Substitutions in an antibody Fv against a Heliobacteriaceae restriction endonuclease domain-containing protein

The starting design is an antibody Fv that sits over a loop and the adjoining strands of its target, a restriction endonuclease domain-containing protein from Heliobacteriaceae. All structures and binding effects described here are computed predictions, not experimental findings.

Target sequence, possibly a single domain of the protein: MGLHRGRVHSMLEQAKEQGRKVYVYFADGDVKRFQIVDLTPTIAYGIRDDILDPTIQPIPTQKITAVEWV

Starting design: VH: EVQLLESGGGLVQPGGSLRLSCAASGFTFDDGFASWVRQAPGKGLEWVSSINLERGPTYYADSVKGRFTISRDNSKNTLYLQMNSLRAEDTAVYYCARDYSSETQFYFYMDVWGQGTTVTVSS VL: QAVLTQPASLSASPGASASLTCTLRSGIDVGRTFIYWYQQKPGSPPQYLLRYALDSFKQQGSGVPSRFSGSKDASANAGILLISGLQSEDEADYYCMIMANGIIVFGGGTKLTVL

Numbering is sequential along each chain, and binder residues are marked VH or VL. Target L52 lies among VH F33, W47, S50, Y59 and F108 and VL I104. VH F106 and Y107 rest against target D49, and VH E54 forms a salt bridge with target R33. VL F34 and F57 cover target I47, while VL M99 meets target P54. Hydrogen bonds involving backbone atoms join VH N52 to target D50, and VL G102, N101 and R32 to target L52, D53 and I56, respectively. This Fv is the first working design, and each round is made from and compared with the working design of the moment.

Round 1 tests VH Y59N, which is predicted to impair binding. The CDR-H2 tyrosine lies against target L52, and with asparagine the Fv cannot be placed reliably. A small polar amide probably makes a poor substitute for a ring covering a leucine.

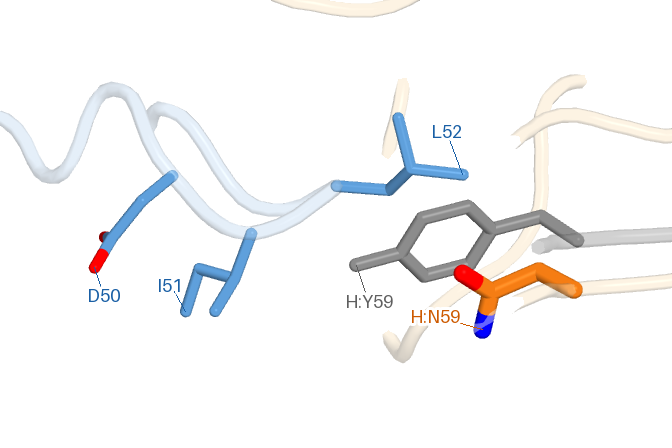
VH Y59N near target D50, I51 and L52, with the old side chain gray, the new one orange and target residues blue. The close-ups each come from a single predicted structure, whose polar contacts are dashed; the discussion ignores those that don't recur across predictions.

In round 2, VH Q105E lowers predicted affinity. The CDR-H3 glutamine only grazes target K21, and the variant yields no dependable structure. Glutamate might seem a natural partner for lysine, but the target loop carries D49, D50 and D53, so repulsion is one possible cause.

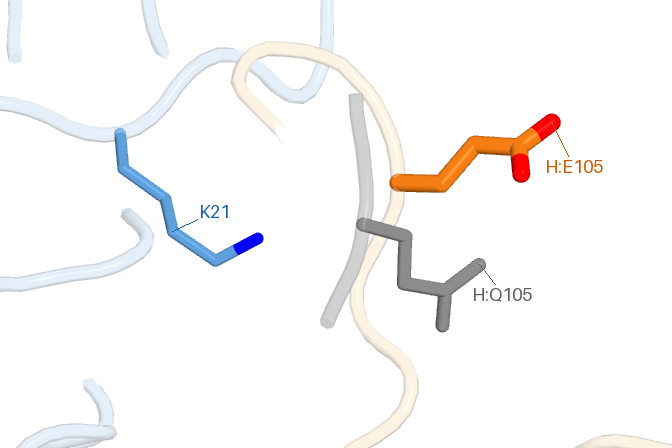
VH Q105E beside target K21.

With VL F57W in round 3, predicted binding is essentially unchanged. In CDR-L2, phenylalanine covers target Q35, V37 and I47, whereas tryptophan covers V37, D38, Y45 and I56. VH D31 also gains salt bridges with target K21 and R33. The larger ring appears to exchange one patch for another without net benefit, and it is not kept.

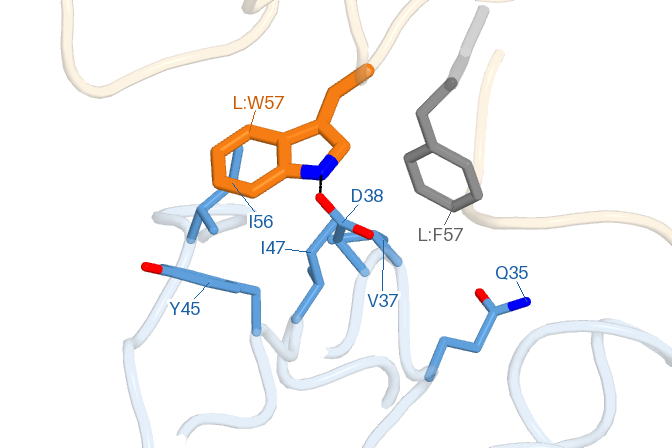
VL F57W with target Q35, V37, D38, Y45, I47 and I56.

Round 4 introduces VL A53W, and predicted affinity stays about level. The CDR-L2 alanine scarcely reaches target I56, while tryptophan spreads across I47, P54, T55 and I56. However, VL R32 loses its contact with target T55 and its hydrogen bonds to I56. The gains and losses may cancel, and alanine stays.

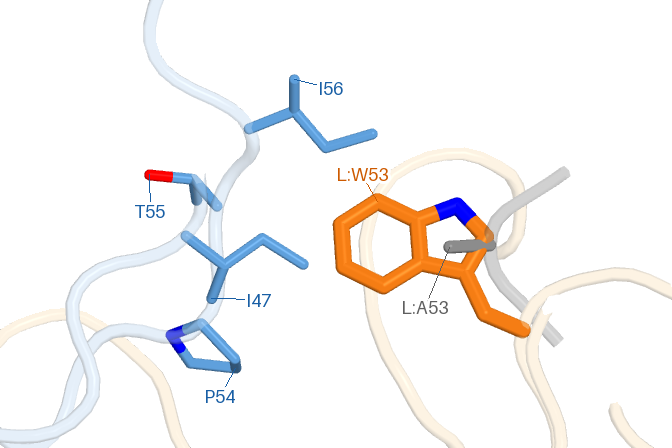
VL A53W with target I47, P54, T55 and I56.

VH S50W, in round 5, is predicted to impair binding severely. This CDR-H2 serine is part of the pocket around target L52, and no credible complex emerges with tryptophan. The bulky indole plausibly takes up space that the leucine needs.

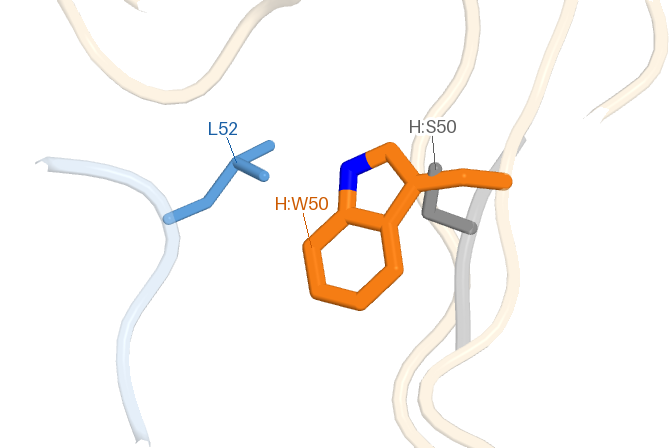
VH S50W beside target L52.

In round 6, VL F34K makes predicted affinity fall sharply. The CDR-L1 phenylalanine rests on target I47, while the placement of the lysine variant is uncertain. The likely cost is twofold, since a hydrophobic contact is removed and a charge is set against a nonpolar surface.

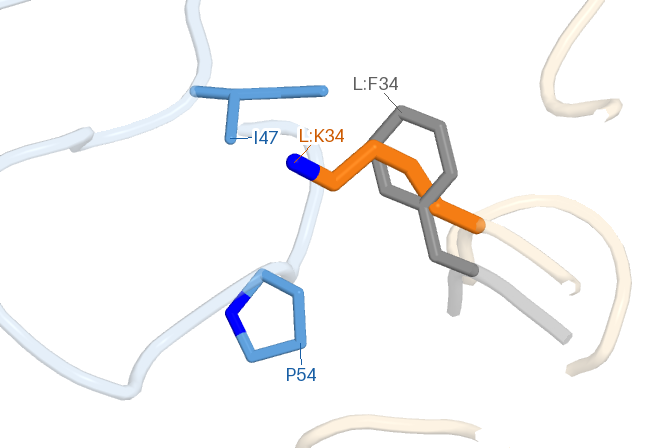
VL F34K near target I47 and P54.

Round 7 tests VL R32T, which is predicted to bind about as well as the working design. The CDR-L1 arginine contacts target T55 and hydrogen-bonds to the I56 backbone, whereas threonine only brushes both. Among other shifts, VH F106 takes over contact with target Q35 from VL F57. The arginine's interactions seem dispensable or readily offset, but threonine offers no advantage and is dropped.

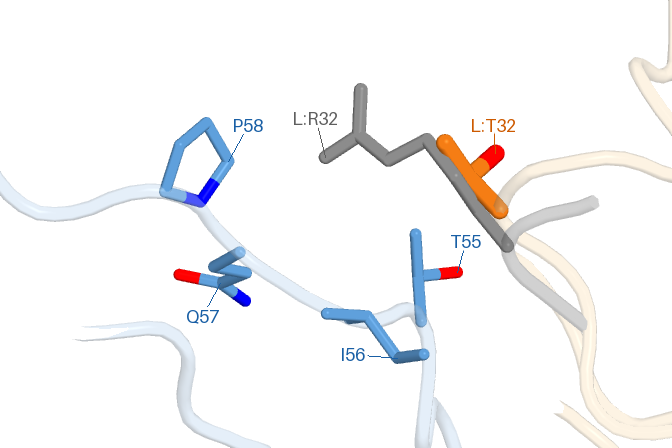
VL R32T alongside target T55, I56, Q57 and P58.

The round 8 variant, VH Y59L, is predicted to bind much worse. The tyrosine contact with target L52 is given up, and no trustworthy arrangement replaces it. Although two leucines can pack well together, hydrophobicity alone appears insufficient here.

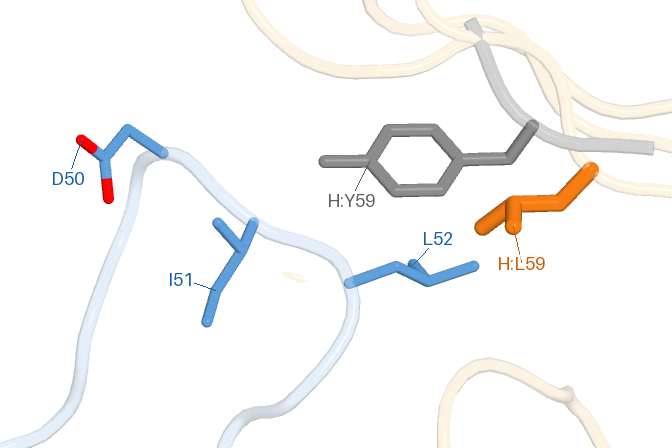
VH Y59L near target D50, I51 and L52.

Predicted affinity falls with VH Y59I in round 9. The complex is again too uncertain to assign new contacts. Isoleucine branches close to the backbone and probably lacks the reach and flat face that tyrosine presents to target L52.

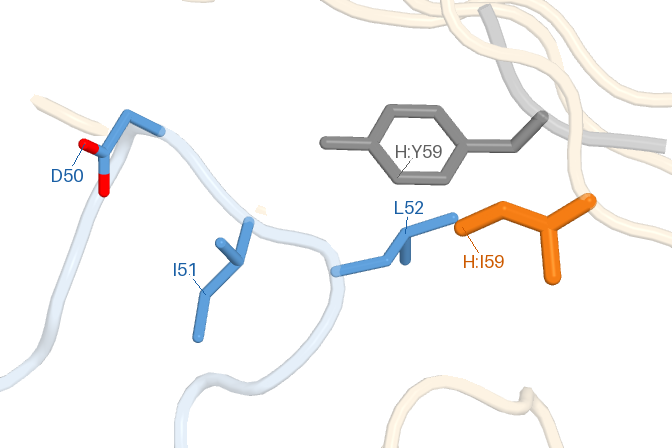
VH Y59I near target D50, I51 and L52.

Round 10 brings VH Y107D, with no appreciable change in predicted binding. The CDR-H3 tyrosine leans on target D49, while aspartate makes no persistent target contact. The ring therefore seems to contribute little, and added negative charge is evidently not penalized everywhere in this loop. Tyrosine is retained.

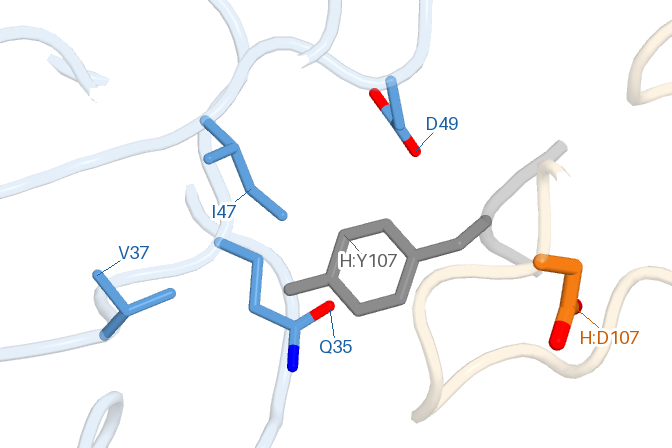
VH Y107D with target Q35, V37, I47 and D49.

In round 11, VH E54Y is predicted to impair binding. The CDR-H2 glutamate pairs with target R33, and the tyrosine variant has no well-defined binding mode. A neutral phenol cannot reproduce the salt bridge, which probably accounts for the loss.

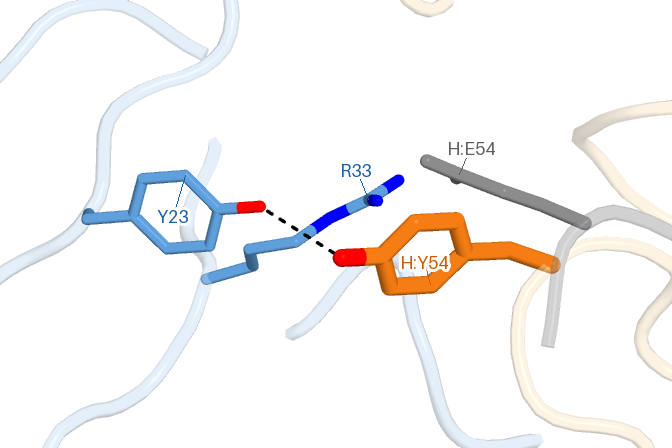
VH E54Y near target Y23 and R33.

Round 12 tries VH Y59R, and predicted affinity falls. No reliable geometry is obtained, but a flexible, charged side chain presumably covers target L52 less well than the aromatic ring does. The starting Fv remains the working design.

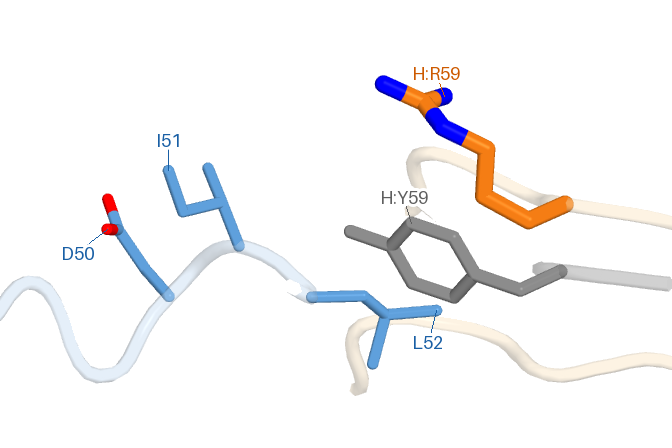
VH Y59R near target D50, I51 and L52.

VL N101K, in round 13, is predicted to improve binding and enters the working design. Both residues make a backbone hydrogen bond from CDR-L3 to target D53. Elsewhere, VL R32 shifts from target T55 to P58, VH F33 loses target D50, and VH R55 approaches the like-charged target R33. These contacts do not explain the gain, though lysine may add a longer-range attraction to the acidic loop.

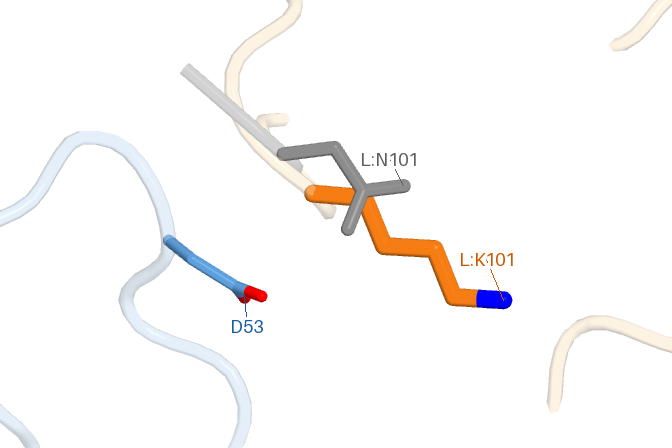
VL N101K beside target D53.

Round 14 adds VL A53F, leaving predicted affinity much the same. Phenylalanine turns a marginal contact with target I56 into a full one, and VH D31 gains a salt bridge with target R33. Meanwhile VL R32 loses target P58 and its main-chain pairing with I56. As with tryptophan, the ring may disturb its neighbours as much as it helps, and it is not adopted.

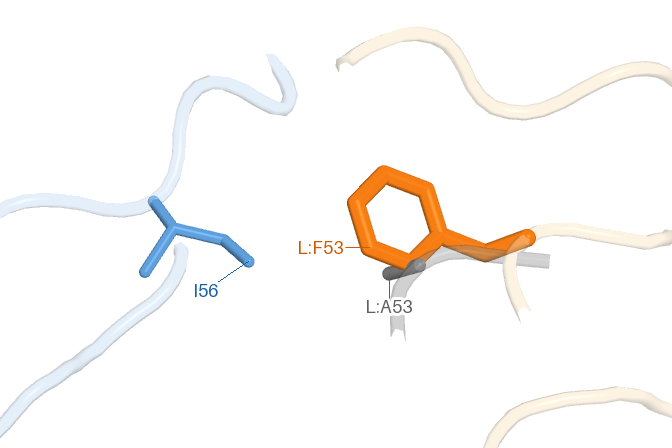
VL A53F beside target I56.

With VL A53L in round 15, the Fv is predicted to bind better. Where alanine hardly reached target I56, leucine nestles against both I47 and I56. VL R32 keeps its hydrogen bonds and trades contact with target P58 for I56, and VH F33 regains target D50. A medium aliphatic side chain appears to fit the two isoleucines without crowding, and it is carried forward with VL N101K.

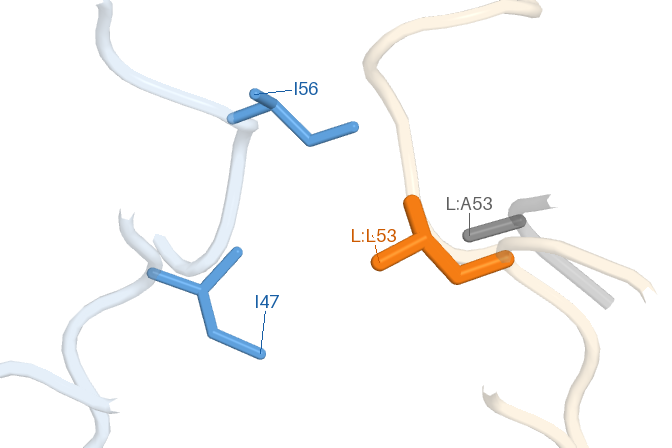
VL A53L with target I47 and I56.

In round 16, VH F108L raises predicted affinity and is kept. The CDR-H3 phenylalanine touches target L52, whereas leucine lies against D49 and P54. New hydrogen bonds link VH Y59 to the target L52 backbone and the VH Y107 backbone to target D49, and VH F106 reaches target Q35. The smaller side chain may let the surrounding loops settle closer to the target.

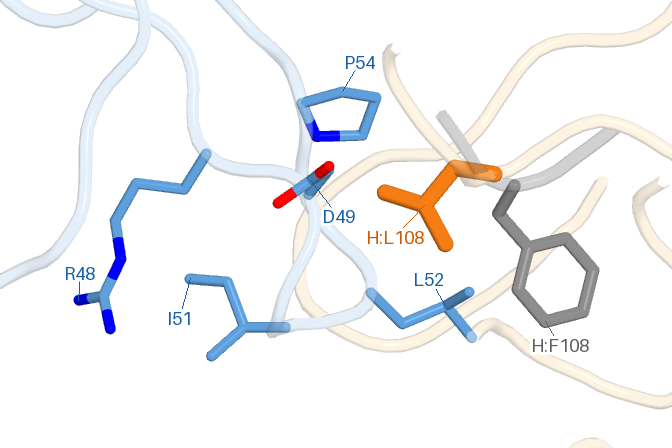
VH F108L with target R48, D49, I51, L52 and P54.

The best design combines VL N101K, VL A53L and VH F108L. It is predicted to bind far better than the starting Fv, and its interface is modelled with confidence.

Final design: VH: EVQLLESGGGLVQPGGSLRLSCAASGFTFDDGFASWVRQAPGKGLEWVSSINLERGPTYYADSVKGRFTISRDNSKNTLYLQMNSLRAEDTAVYYCARDYSSETQFYLYMDVWGQGTTVTVSS VL: QAVLTQPASLSASPGASASLTCTLRSGIDVGRTFIYWYQQKPGSPPQYLLRYLLDSFKQQGSGVPSRFSGSKDASANAGILLISGLQSEDEADYYCMIMAKGIIVFGGGTKLTVL

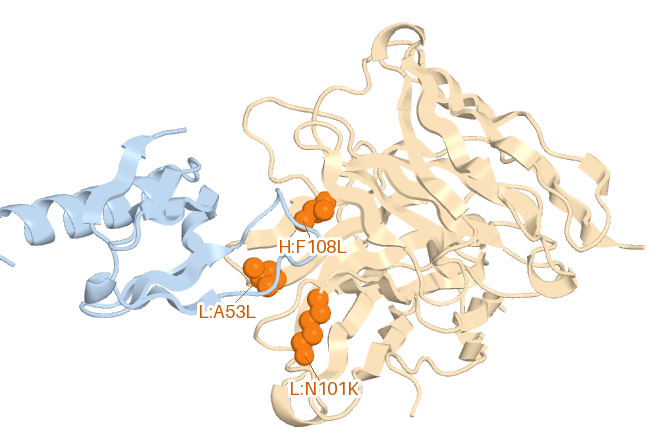
The whole final complex, with the target pale blue, the binder pale orange and side chains that differ from the start as orange spheres.

The predictions favor a binder that encloses target L52 in a largely aromatic pocket, formed in the final design by VH F33, W47 and Y59 with VL I104. Tyrosine at VH 59 is preferred over asparagine, leucine, isoleucine and arginine, and the small serine at VH 50 is strongly preferred over tryptophan. At VH 108, leucine facing target D49 and P54 suits the site better than phenylalanine. Hydrogen bonds involving backbone atoms hold the rest of the loop, through VH N52 and Y107 and VL R32, K101 and G102.

The hydrophobic surface around target I47 and I56 favors phenylalanine over lysine at VL 34, and a medium aliphatic residue at VL 53. Aromatic rings at VL 53, or a larger one at VL 57, bring no predicted benefit. The preferred charge depends on position, with glutamate at VH 54 opposite target R33, lysine at VL 101 near target D53, and neutral glutamine rather than glutamate at VH 105. VL 32 and VH 107 each tolerate the one replacement tested. The changes to avoid are those that crowd the pocket for target L52, remove its tyrosine wall, break the salt bridge to target R33 or put a charge against target I47.